# Fitting a minibinder to a YtkA-like domain

A loop methionine stands out at this site on a YtkA-like domain-containing protein from Paenibacillus, offering a partner both a flexible hydrophobic side chain and a backbone open to hydrogen bonding. All structures and binding effects here are predicted by computation, and none has been measured.

Target sequence: MPQPIEVKLTVTPTSVKVNEKMSFEAKVTQGGSNVDQAQEVTFEFWKDGSEKHSKVTVTSAGDGKYVMVKSFSEAGSYHVISHVTADSQHSMPSAVFDVK

Starting binder, 93 residues: NAISQLYFAFYNFRKEKADEGTLVIQAEYYLSVAEKAIKDKSISKSLRKKIKKLYKLMKKLYKKVKKGASEKKIKKQKKKIYKAFDKIEKALQ

Predicted starting complex, target first:
């Protein structure tokens, strides 16, 4: 069997003001090597308590990094899941962040 | 193929942290993967039984999360899933 992929989701910063840009990075590695050929990297995000979820699919920015830059017009607590498929494996690390 | 997907999904489930709101969505994926692996005609009856147990335990986790069970109850249910997965992992070695 191939080695497990590793996905580290980083949200920078974890608290921002309304309409300020923030960065979401999924860092994908396998056996210590960067993976730039993931089959899919999709960020799914929503405001806490909302059933309306948004999805953004991205391609590699190099060095195993998959990045979404986004701002939000509504204050609140939010969730994000990074859906990563690479080498036919799926990983879904998640995080919370605040918009004030 | 279905067995490999189950292995990597639960390998990552054992490593991942998720809050209650995201865990519901993630659990749906884990249930789907286990359900597909149960239907794989190429696996032994013994392995299929182990995967059926894993599925049932994940279903219990899913229900607990949807109903807002306490963090302690969710952690306890996760430990049961880890033990069931450990047995499958050994059977695949």
């Amino acid at each position: 069997m191939p080695q497990p992929i590793e996905v580290k989701l980083t949200v920078t910063p974890t608290s921002v003001k309304v309409n300020e840009k923030m960065s979401f990075e999924a860092k994908v590695t396998q056996g210590g090597s960067n993976v730039d050929q993931a089959q899919e990297v999709t960020f799914e995000f929503w405001k806490d308590g909302s059933e309306k979820h948004s999805k953004v699919t991205v391609t590699s920015a190099g060095d195993g990094k998959y990045v979404m830059v986004k701002s939000f017009s509504e204050a609140g607590s939010y969730h994000v899941i990074s859906h990563v498929t690479a080498d036919s494996q799926h990983s879904m690390p998640s995080a919370v962040f605040d918009v004030k | 193929n279905a067995i490999s997907q189950l292995y990597f999904a639960f390998y990552n489930f054992r490593k991942e942290k998720a809050d209650e709101g995201t865990l519901v969505i993630q659990a749906e994926y884990y249930l789907s993967v286990a359900e597909k692996a149960i239907k794989d005609k190429s696996i032994s009856k013994s392995l299929r039984k182990k995967i059926k147990k894993l599925y049932k335990l994940m279903k219990k986790l899913y229900k607990k999360v949807k109903k807002g069970a306490s963090e302690k109850k969710i952690k306890k249910q996760k430990k049961k899933i880890y033990k069931a997965f450990d047995k499958i992992e050994k059977a695949l070695q």

The binder's helix 1 lays Y7, F8 and Y11 along the target's N-terminus. The following loop carries E16 and D19 to target S91 and H79. On helix 2, T22 and I25 cover target W46 and I81, while Q26, Y29 and Y30 surround the target's methionine, M92. Each step edits the working design, the best binder so far, and only improvements carry forward.

## Step 1

We change F to W at position 8 and E to D at position 16, and the modelled interface deteriorates. F8 had rested against target P2, P4 and Q89, and E16 had hydrogen-bonded to target S91 and the M92 backbone. The variant cannot be placed reliably, so crowding by the larger ring is only a guess.

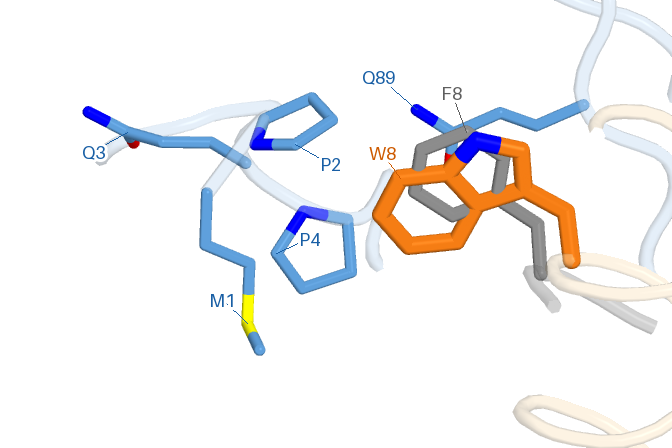
F to W at position 8, with the old side chain gray, the new one orange, and target residues including P2, P4 and Q89 blue. The close-ups each come from a single predicted structure, whose polar contacts are dashed; only those that persist from model to model count as bonds in the text.

## Step 2

The edits are Q to T at position 5, Y to M at 7, K to H at 15 and Q to I at 26. Predicted affinity decreases, and the binding mode becomes uncertain. Isoleucine cannot reproduce Q26's hydrogen bond to the target's M92 backbone, though replacing Y7, which lay against target M1, may also matter.

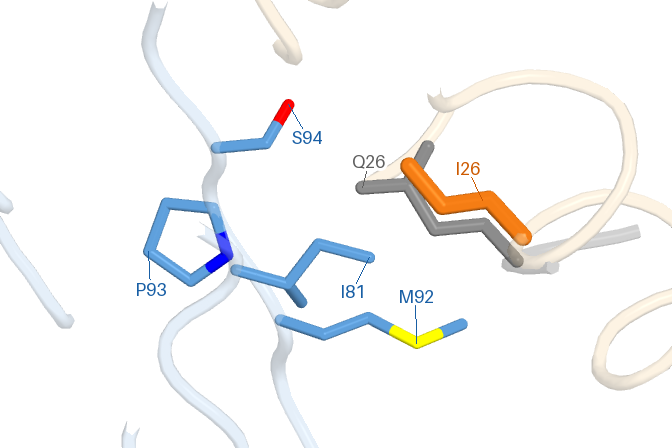
Q to I at position 26, near target I81, M92 and S94.

## Step 3

Changing E to N at position 16 is predicted to be harmless, without gain. The shorter amide keeps the hydrogen bond to target S91 and exchanges contact with M92 for P93, while binder N12 also reaches S91. This loop position apparently needs no negative charge.

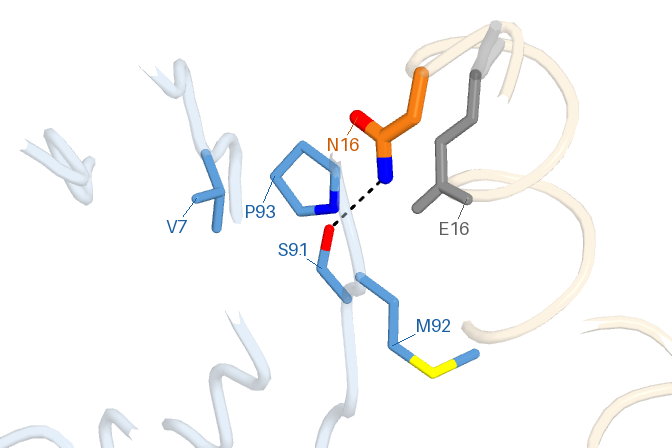
E to N at position 16, beside target S91, M92 and P93.

## Step 4

With S to N at position 4, predicted affinity holds steady. Either helix 1 side chain merely grazes target M1, so there is probably little to gain or lose.

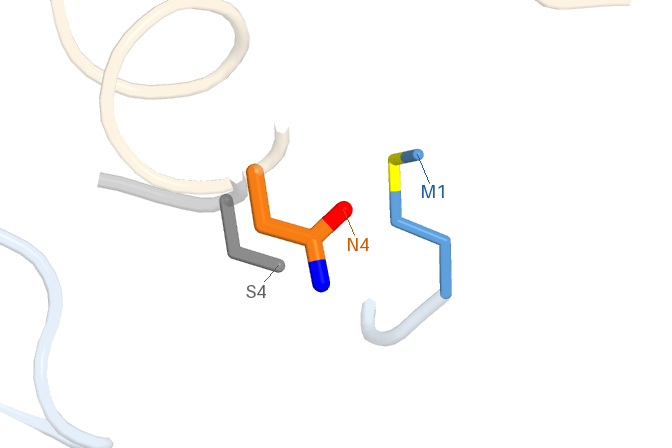
S to N at position 4, beside target M1.

## Step 5

Pairing E to D at position 16 with Q to R at position 26 leaves the modelled interface about as good as before. D16 preserves the glutamate's hydrogen bonds, whereas R26 touches target M92 without bonding to its backbone. A new main-chain hydrogen bond between binder K17 and target S94 may compensate.

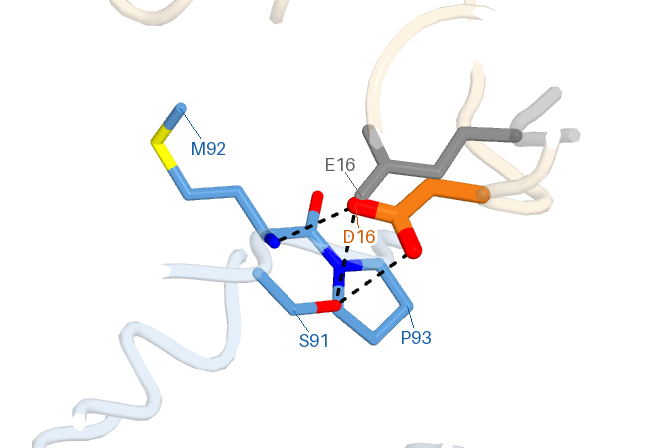
E to D at position 16, with target S91, M92 and P93.

## Step 6

Next come F to Q at position 8, E to Y at 16, A to N at 18 and D to T at 19. Together they are predicted to be harmless, but no better. T19 gives up the hydrogen bond to target H79. Perhaps in balance, Q8 and Y16 bond to the target backbone at P2 and V7, and Y16 still engages target S91.

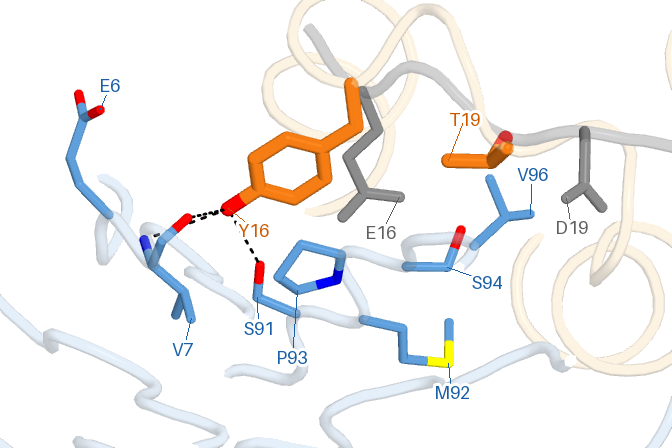
E to Y at position 16 and D to T at 19, with target V7, S91, S94 and V96.

## Step 7

On changing F to V at position 8, predicted affinity increases, and the edit is kept. Valine retains target P2 and Q89 but leaves P4. Binder Y7 now meets that proline and binder S4 meets target P2, suggesting that helix 1 settles differently around valine.

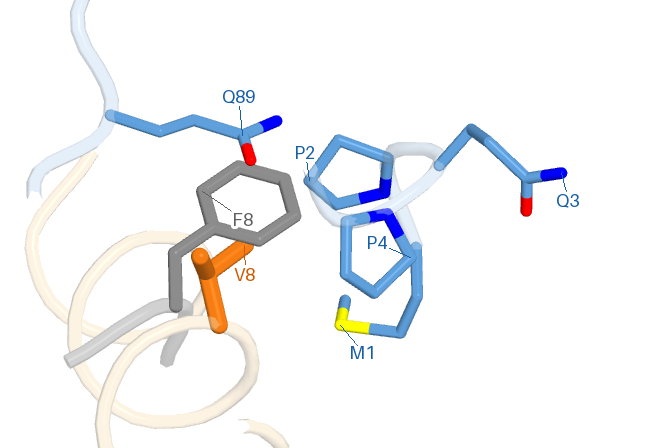
F to V at position 8, among target P2, P4 and Q89.

## Step 8

Changing Q to N at position 26 is predicted to be harmful. This helix 2 residue still touches target M92 but loses the hydrogen bond to its backbone. The amide, one methylene shorter, probably cannot reach.

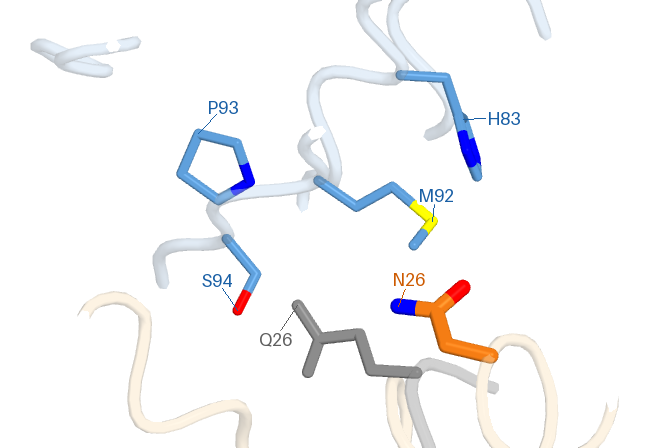
Q to N at position 26, near target M92, P93 and S94.

## Step 9

We combine Y to E at position 11, E to S at 16, Q to M at 26 and Y to F at 30. Predicted affinity decreases sharply, and no dependable complex emerges. The edits remove Y11's ring from target P4 and Q26's amide from target M92, both plausible costs that cannot be separated here.

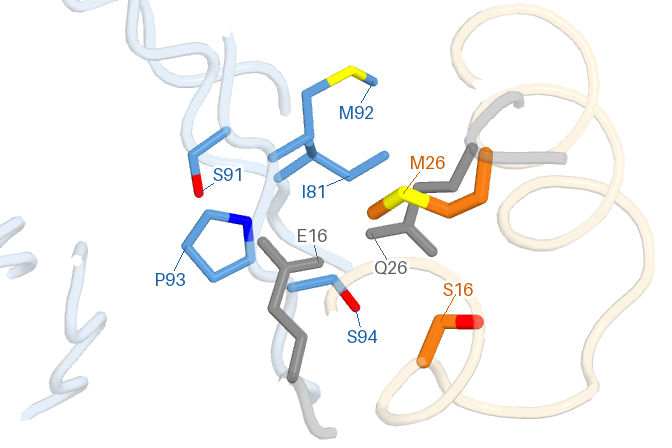
Q to M at position 26 and E to S at 16, with target S91, M92 and P93.

## Step 10

This step makes Y to F at position 11, N to D at 12, E to L at 16 and Y to T at 30. The modelled interface deteriorates as the binder shifts. D12 takes over the bond to target S91 and helix 1 gains backbone contacts, but T30 leaves target M92, D19 loses its bond to target H79, and T22 leaves target W46.

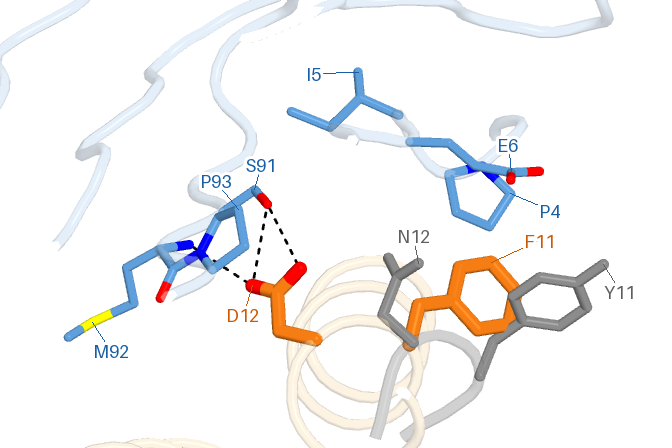
N to D at position 12 and Y to F at 11, near target P4, E6 and S91, with the old binder laid onto the new pose.

## Step 11

The edits are V to F at position 8, E to N at 16, A to S at 18 and T to S at 22. The modelled interface improves greatly, and all four enter the working design.

F8 regains target P4, and new hydrogen bonds join binder Y11 to target E6 and binder N12 to target S91. S22 actually touches less than threonine, keeping only target I81. Since F8 earlier trailed valine and N16 alone was neutral, the benefit presumably lies in the serines or the combination.

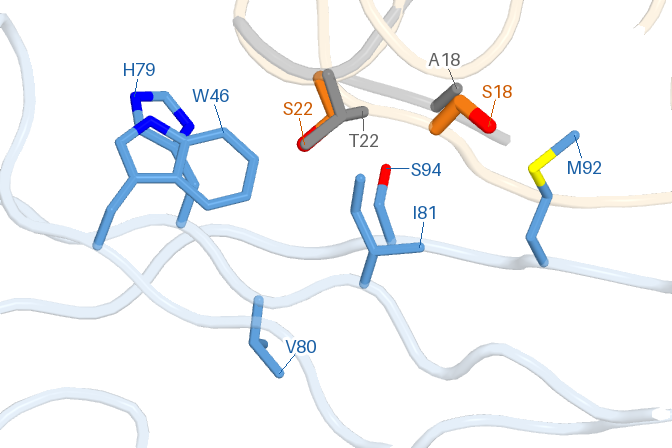
T to S at position 22 and A to S at 18, with target W46, I81 and S94.

## Step 12

Together, D to I at position 19 and I to N at position 25 are predicted to be very harmful, leaving the binder's placement unclear. D19 had hydrogen-bonded to target H79, S94 and A95, while I25 covered target W46 and I81. Each replacement seems to offer the opposite chemistry to what its surroundings favor.

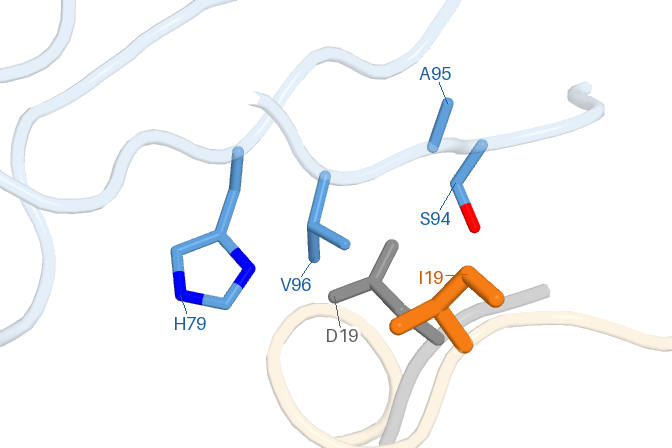
D to I at position 19, with target H79, S94, A95 and V96.

## Step 13

With K to Q at position 15, N to E at 16, D to K at 19 and Y to I at 29, predicted affinity decreases steeply. There is no trustworthy model to inspect. Likely costs include K15's salt bridge to target E6, D19's polar network, and Y29's ring against target H90 and M92.

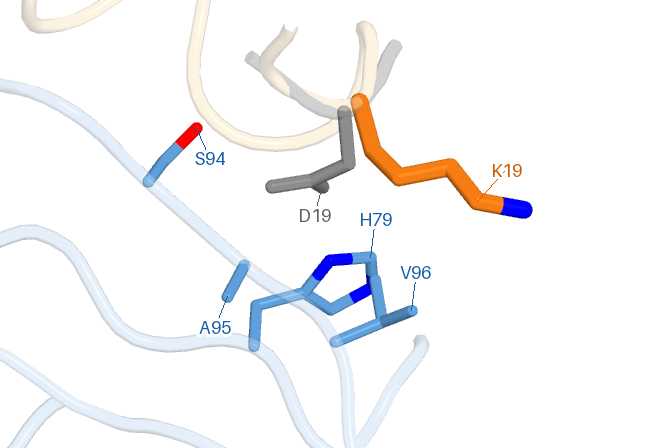
D to K at position 19, near target H79, S94 and V96.

## Step 14

Changing E to P at position 20 and Y to R at position 30 is predicted to be helpful, and both are kept. Position 20 makes no lasting target contact, and R30 only brushes target M92, so their contacts do not explain the gain. Proline may steady the start of helix 2. Elsewhere, binder S22 replaces Q26 in bonding to target S94, and N12 switches its bond to the target's H90 backbone.

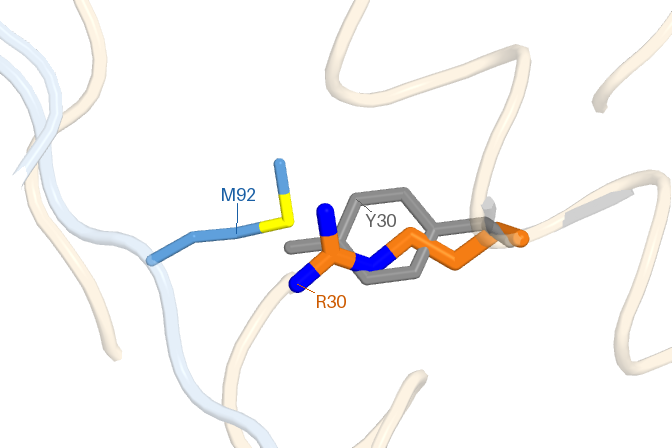
Y to R at position 30, beside target M92.

## Step 15

We try N to L at position 16, S to I at 22, I to L at 25 and R to Y at 30. The modelled interface deteriorates markedly. I22 and Y30 add packing, but L16 cannot bond to target S91, L25 leaves target I81, and the binder loop loses its main-chain bonds to target S94. Extra hydrophobic contact seems a poor exchange.

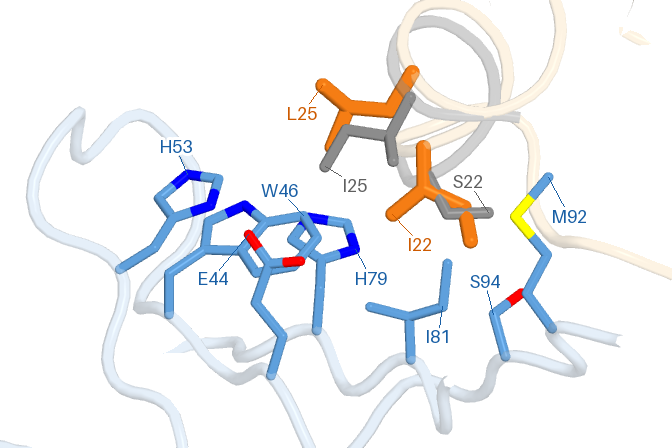
I to L at position 25 and S to I at 22, with target W46, H79 and I81.

## Step 16

After S to E at position 22 and Y to M at position 29, predicted affinity decreases greatly. E22 bonds to target H79 and S94, perhaps displacing the binder loop, which loses bonds to target S91 and S94. M29 keeps target M92 but misses H90.

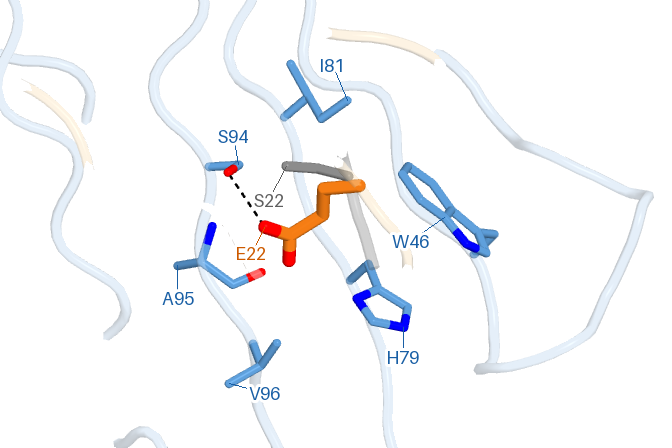
S to E at position 22, among target W46, H79 and S94.

## Step 17

The pair Y to H at position 11 and R to T at position 30 is predicted to be strongly harmful. H11 still lies against target P4 but lacks tyrosine's bond to target E6, and T30 loses a faint contact with target M92. The missing hydroxyl is my suspect, although neither edit is isolated.

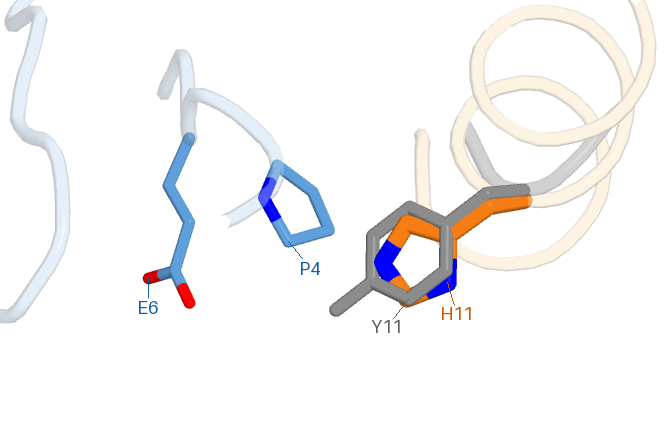
Y to H at position 11, beside target P4 and E6.

## Step 18

Here the edits are F to H at position 8, Y to I at 11, N to M at 16 and S to R at 18. The modelled interface deteriorates severely. H8 gains a hydrogen bond to target Q89, but nonpolar I11 and M16 forfeit those to target E6 and S91, and the loop again releases target S94.

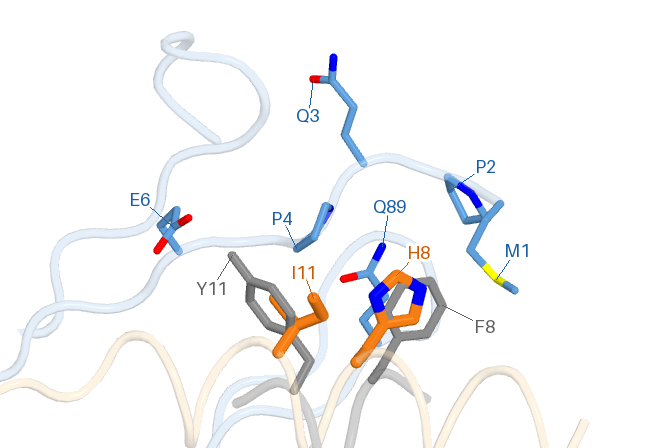
F to H at position 8 and Y to I at 11, with target P4, E6 and Q89.

## Step 19

With K to N at position 17 and G to V at position 21, predicted affinity decreases substantially. V21 presses against target W46 and H79, which glycine scarcely reached, while position 17 loses its main-chain bond to target S94. The added bulk on helix 2 may lever the loop away.

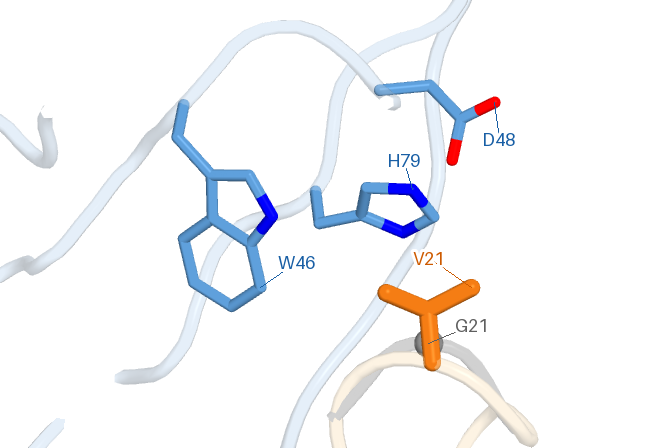
G to V at position 21, near target W46, D48 and H79.

## What this target wants

The best design comes from step 14, with predicted affinity far above the start. It differs by carrying N16, S18, P20, S22 and R30.

Final binder: NAISQLYFAFYNFRKNKSDPGSLVIQAEYRLSVAEKAIKDKSISKSLRKKIKKLYKLMKKLYKKVKKGASEKKIKKQKKKIYKAFDKIEKALQ

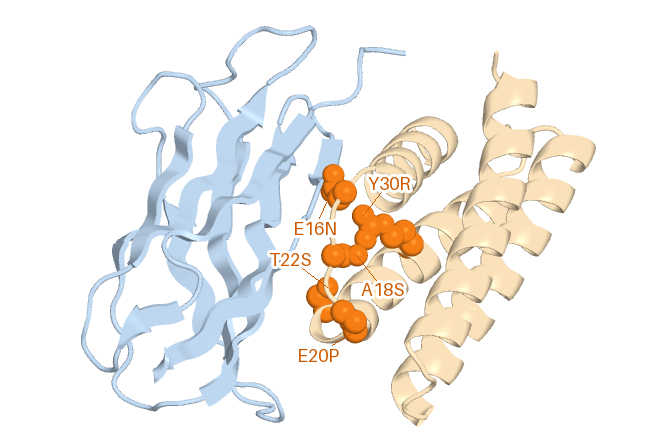
The final complex, target pale blue and binder pale orange, with side chains that differ from the start as orange spheres.

On helix 1, the predictions favor phenylalanine or valine at position 8, depending on context, with Y11 spanning target P4 and E6 and K15 pairing with that glutamate. In the loop, they favor a side chain at 16 that can hydrogen-bond to target S91, aspartate at 19 for target H79, and a backbone close to target S94. On helix 2, they favor small residues at 21 and 22, hydrophobic I25 over target W46 and I81, and Q26's long amide and Y29's ring at target M92.

They argue against shortening Q26 and, on the weaker evidence of combined edits, against nonpolar residues at 16, losing Y11's hydroxyl, or adding bulk at 21 and 22 at the expense of the loop's hydrogen bonds.